# Mutating a nanobody against the cell division protein ZapA

The helical site on ZapA, a cell division protein from Alphaproteobacteria, mixes hydrophobic side chains with acidic and basic ones. A binder must cover the greasy parts while accommodating the charges beside them. All structures and binding effects described here were predicted by computation, and none was measured.

Target sequence: MAKVNITINGRRYALGCDDGEEERLSVLGQKLDNRIKDLANQFGQIGDLRLLVMAGITMMDELEDTDNLVEQKAERLAADVRRASEDAVNAARRQQSEASKTLLGAAKRIQSIANKIDRAQ

Starting nanobody: QVQLVESGGGLVQAGGSLRLSCGASGTDVSLYPMGWYRQASGKQRELVASIGLMGRMLYADSVKGRFTISRDNAKNTVYLQMNSLKPEDTAVYYCKARQVFSASGSEYWGQGTQVTVSS

Residues are numbered sequentially along each chain, not by an antibody scheme. Every mutation was in the nanobody, and each candidate was compared with the parent, the best design up to that point.

1. S50R and M54Y in CDR2, together with R98H in CDR3, were strongly disfavored by the calculation. In the parent, S50 hydrogen-bonded to target D65, M54 lay against target R35, L39 and T58, and R98 formed salt bridges with target D61 and D65. The candidate could not be placed reliably on ZapA. Added bulk or the loss of charge at 98 could have been responsible, but the effects were not separable.

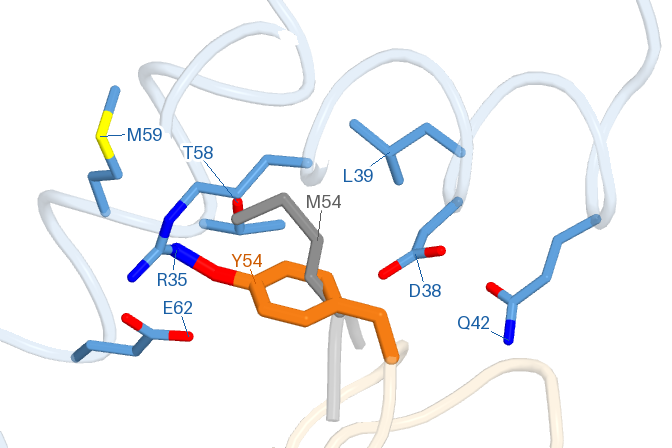
M54Y near target R35, L39 and T58, with the old side chain gray, the new one orange and target residues blue. In every panel, a dashed line is a polar contact in that particular model; the description keeps to bonds found in a majority of the models.

2. Y59M in CDR2 left the calculation essentially unmoved. Tyrosine and methionine both merely grazed target L69, so the ring apparently contributed little.

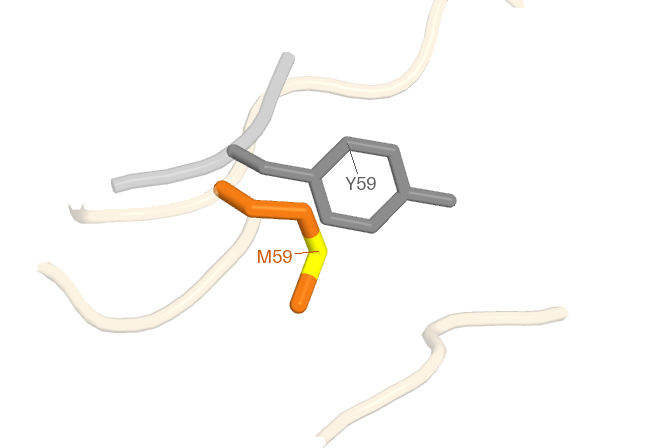
Y59M, with no target residue close enough to be drawn.

3. The calculation was indifferent to L53I in CDR2. Leucine rested against target T58, whereas isoleucine made a backbone hydrogen bond to target Q42 instead. Exchanging these hydrophobic isomers rearranged the contacts without an evident advantage.

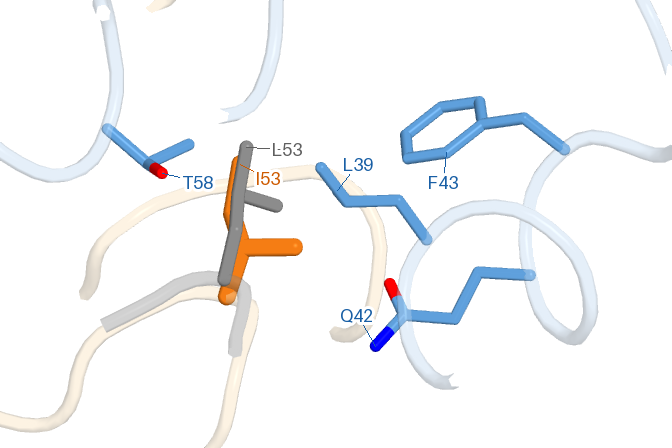
L53I near target Q42, F43 and T58.

4. Y32K in CDR1, combined with L53V and R56S in CDR2, was neither favored nor disfavored. Position 32 had no lasting target contact in either form. V53 kept the contact with target T58 and added a backbone hydrogen bond to Q42, while binder M54 reached target D38. S56 replaced arginine's salt bridge to target E62 with a hydrogen bond and removed a positive charge near target R35. Gains and losses may have cancelled.

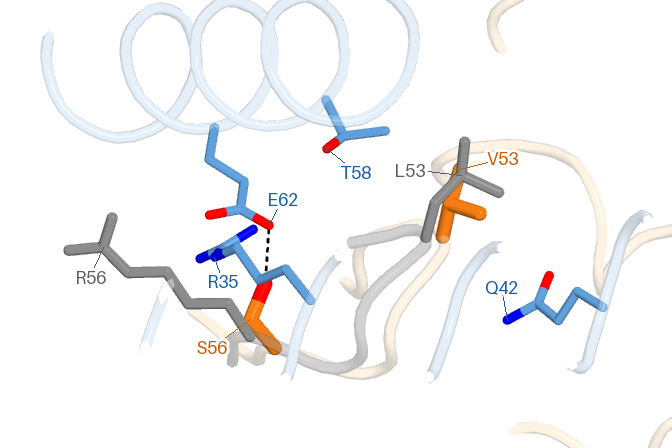
L53V and R56S near target R35, Q42, T58 and E62.

5. S50Y, R56F and R98K together also came out level with the parent. Y50 hydrogen-bonded to target D61 instead of D65 and leaned against E62 and D65. F56 touched target E62 without a salt bridge. K98 still paired with target D61, with E64 replacing D65 as its other partner. Binder M54 gained contact with target D38, and binder L58 with target T66 and L69. Lysine seemed able to stand in for arginine in this setting, but the extra contacts brought no net benefit.

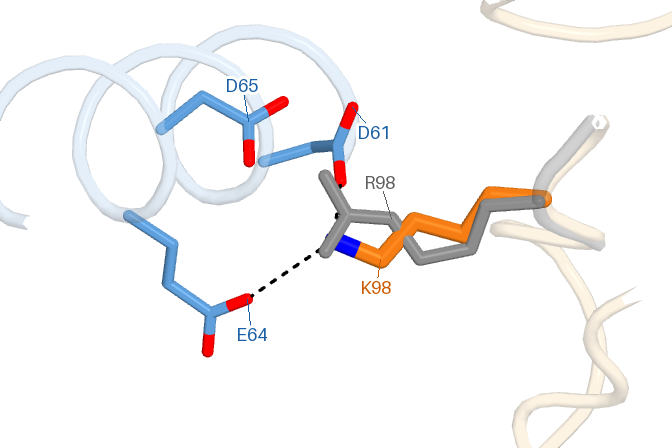
R98K near target D61, E64 and D65.

6. R56V alone was favored by the calculation and became the new parent. Arginine had formed a salt bridge with target E62 but also sat close to the like-charged target R35. Valine still nestled against E62 while carrying no charge, so relief of repulsion plausibly outweighed the lost bridge. Serine and phenylalanine had removed that charge too, without a gain, although accompanying mutations obscured their individual effects.

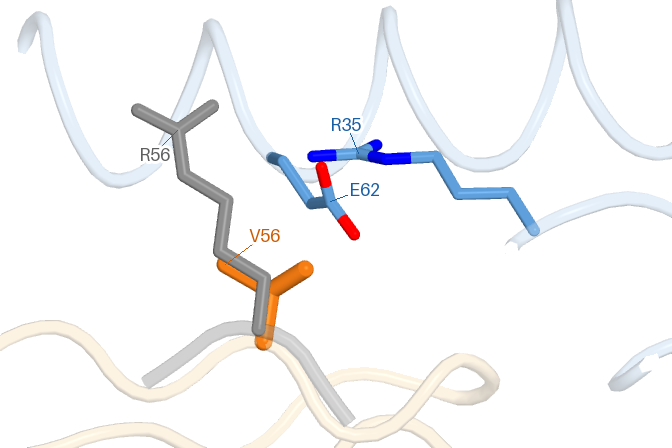
R56V near target R35 and E62.

7. Y32F made no appreciable difference to the calculation. Neither ring engaged ZapA consistently, so removing the hydroxyl sacrificed no stable interface contact.

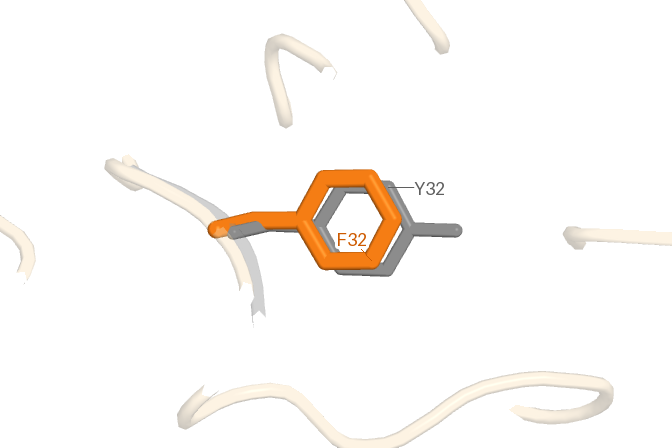
Y32F, with no target residue close enough to be drawn.

8. For Y59F, the computed result was again a tie. Phenylalanine only brushed target L69, as tyrosine and methionine had, which suggested a tolerant position at the edge of the interface.

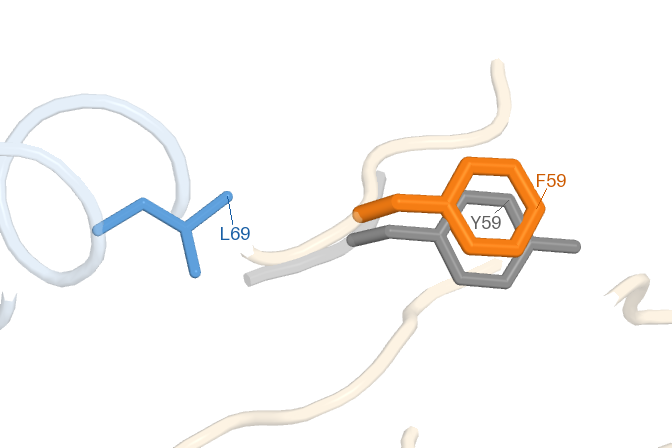
Y59F near target L69.

9. The calculation heavily disfavored R98M. Methionine is long and flexible but neutral, and cannot reproduce arginine's salt bridges to target D61 and D65. No dependable binding arrangement emerged. Because this mutation stood alone, it pointed to the positive charge at 98 as an anchor for the modelled complex.

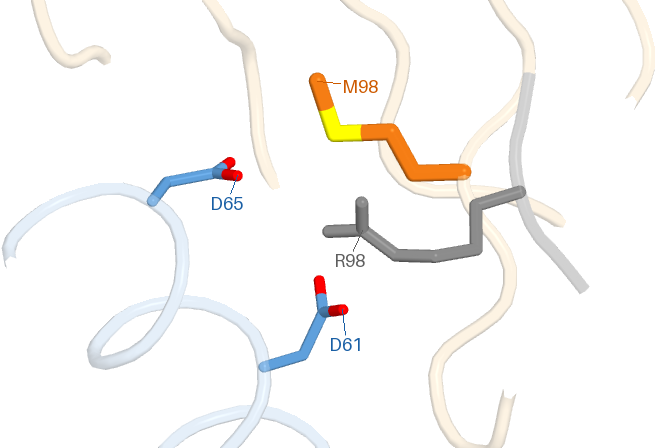
R98M laid onto the parent's pose, near target D61 and D65.

10. L31F and P33E in CDR1, made with R98L, were likewise sharply disfavored. In the parent, L31 contacted target F43, P33 skimmed target D61, and R98 paired with target D61 and D65. The candidate's position on ZapA was too uncertain to assign new contacts. Neutralizing 98 may have sufficed, and a glutamate near target D61 could have added repulsion, but neither CDR1 mutation was tested alone.

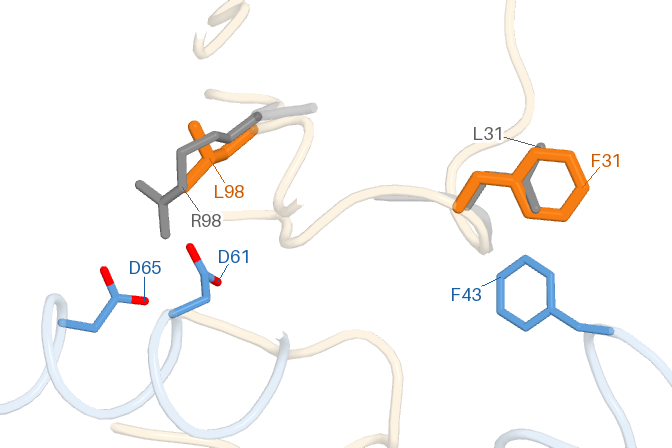
L31F and R98L laid onto the parent's pose, near target F43, D61 and D65.

11. M54V was favored by the calculation and joined R56V in the parent. Valine preserved methionine's contacts with target R35 and L39, gave up T58 and picked up D38. Binder F101 in CDR3 also gained contact with target F43. The shorter, branched side chain may have let the loops settle more snugly against the helices.

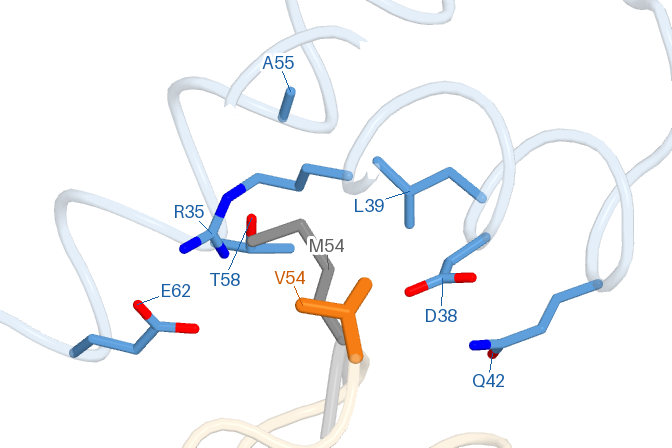
M54V near target R35, D38, L39 and T58.

12. G52S in CDR2 was neutral in the calculation. Glycine had no persistent target contact, while serine touched target E62 and hydrogen-bonded to it. Such a bond need not pay, since both partners must give up interactions with water to form it.

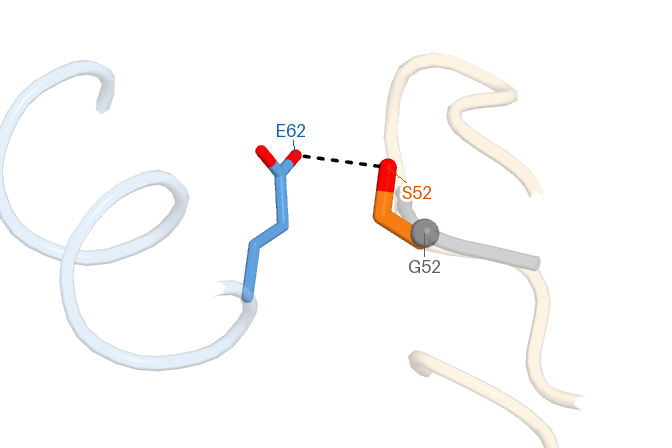
G52S near target E62.

13. The calculation favored L31G, L53V and the CDR3 mutation S106A as a set, and all three were carried forward. G31 only skirted target Q42 and F43, where leucine had pressed against F43. By this stage L53 contacted target F43 and T58 and made a backbone hydrogen bond to Q42; valine retained all but the F43 contact. Position 106 had no regular target contact before or after. Binder P33 now sat against target D61. Trimming bulk near F43 may have improved the fit, but no single mutation could be credited.

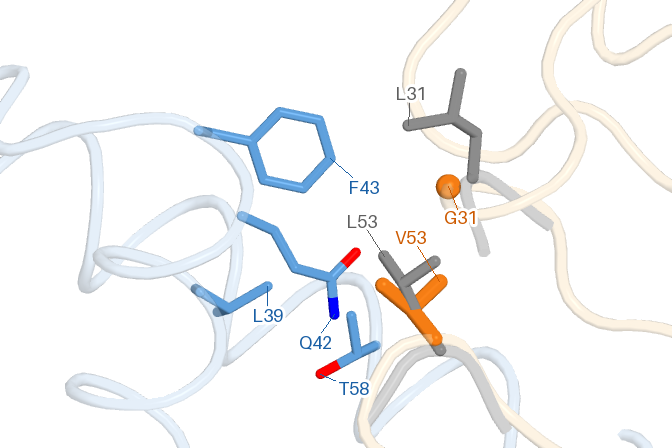
L53V and L31G near target Q42, F43 and T58.

14. V53S was disfavored by a wide margin. Serine kept the backbone hydrogen bond to target Q42 but lost valine's contact with T58, and binder V100 came away from target D61. The backbone bond was apparently insufficient without a nonpolar side chain to help seat the loop.

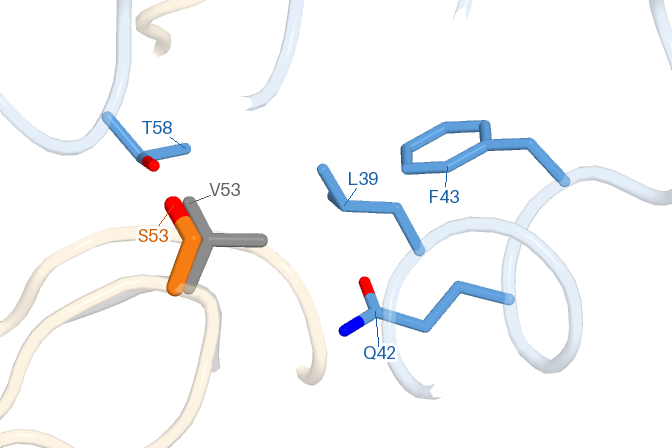
V53S near target Q42 and T58.

15. With P33T, the calculation showed no preference. Threonine turned proline's close contact with target D61 into a hydrogen bond, but binder V53 lost contact with target T58. The polar gain may have been offset by looser packing.

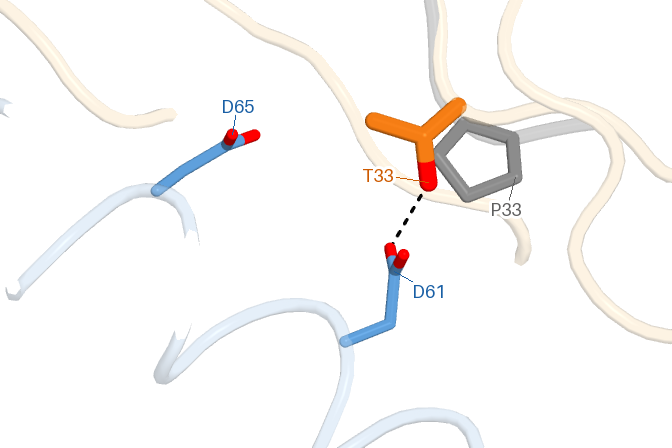
P33T near target D61 and D65.

16. S30N in CDR1 was neither favored nor disfavored. Both small polar side chains made only glancing contact with target Q42, leaving the interface much as it was.

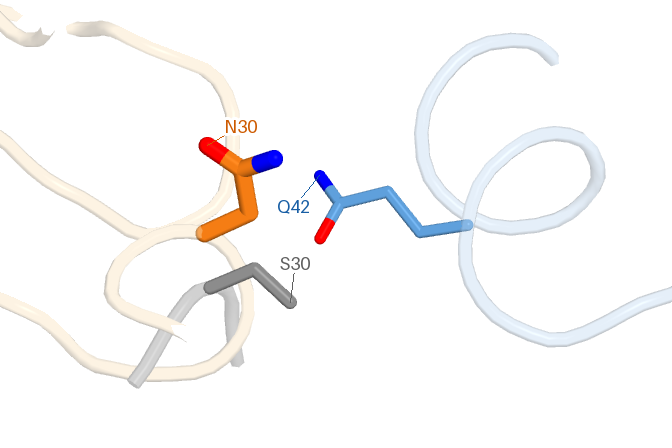
S30N near target Q42.

17. V53Y was disfavored by the calculation. Tyrosine kept the backbone hydrogen bond to target Q42 and the contact with T58, and also reached F43. However, binder P33 and V100 both lost contact with target D61. The large ring may have gained its local contact by displacing the neighboring loops.

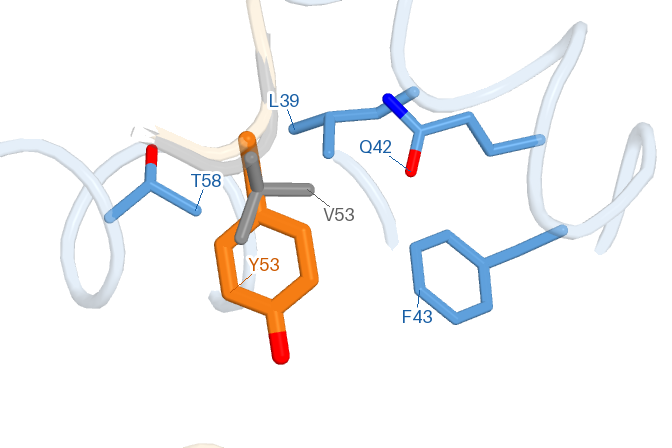
V53Y near target Q42, F43 and T58.

The best design was candidate 13, carrying L31G, L53V, M54V, R56V and S106A. The calculation strongly favored it over the starting nanobody, although confidence in its predicted interface was only moderate.

Final nanobody: QVQLVESGGGLVQAGGSLRLSCGASGTDVSGYPMGWYRQASGKQRELVASIGVVGVMLYADSVKGRFTISRDNAKNTVYLQMNSLKPEDTAVYYCKARQVFSASGAEYWGQGTQVTVSS

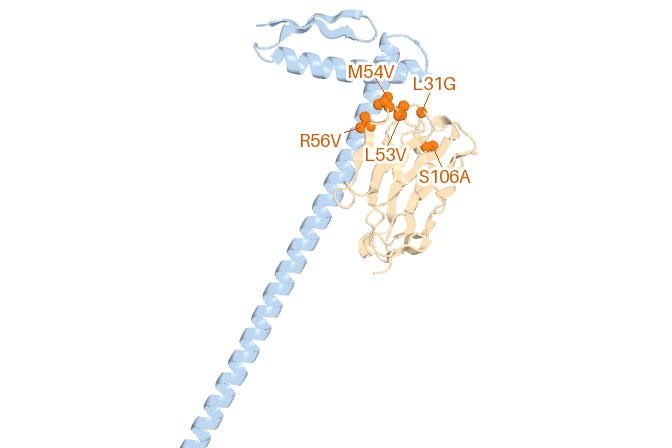
The final complex, with ZapA pale blue, the nanobody pale orange and side chains that differ from the start shown as orange spheres.

The predictions favored, above all, a positive side chain at binder position 98, facing target D61 and D65. Arginine served, and lysine was tolerated in one combination. In CDR2 they favored compact, nonpolar side chains: valine at 53 against target T58, at 54 against R35, D38 and L39, and at 56 against E62.

Other binder residues completed the modelled interface without being tested individually. F101 covered the largely hydrophobic patch of target F43, M54, I57 and T58, while V100 met target D61, and S50 and L58 met target D65. In the framework, L47 lay along target D65, N68 and L69, and binder E46 and D61 formed salt bridges with target R76 and K73, respectively.

The predictions argued against neutralizing position 98, placing serine or a bulky tyrosine at 53, or keeping arginine at 56 beside target R35. The substitutions tried at binder positions 30, 32 and 59 offered little, as did new hydrogen bonds from 33 and 52.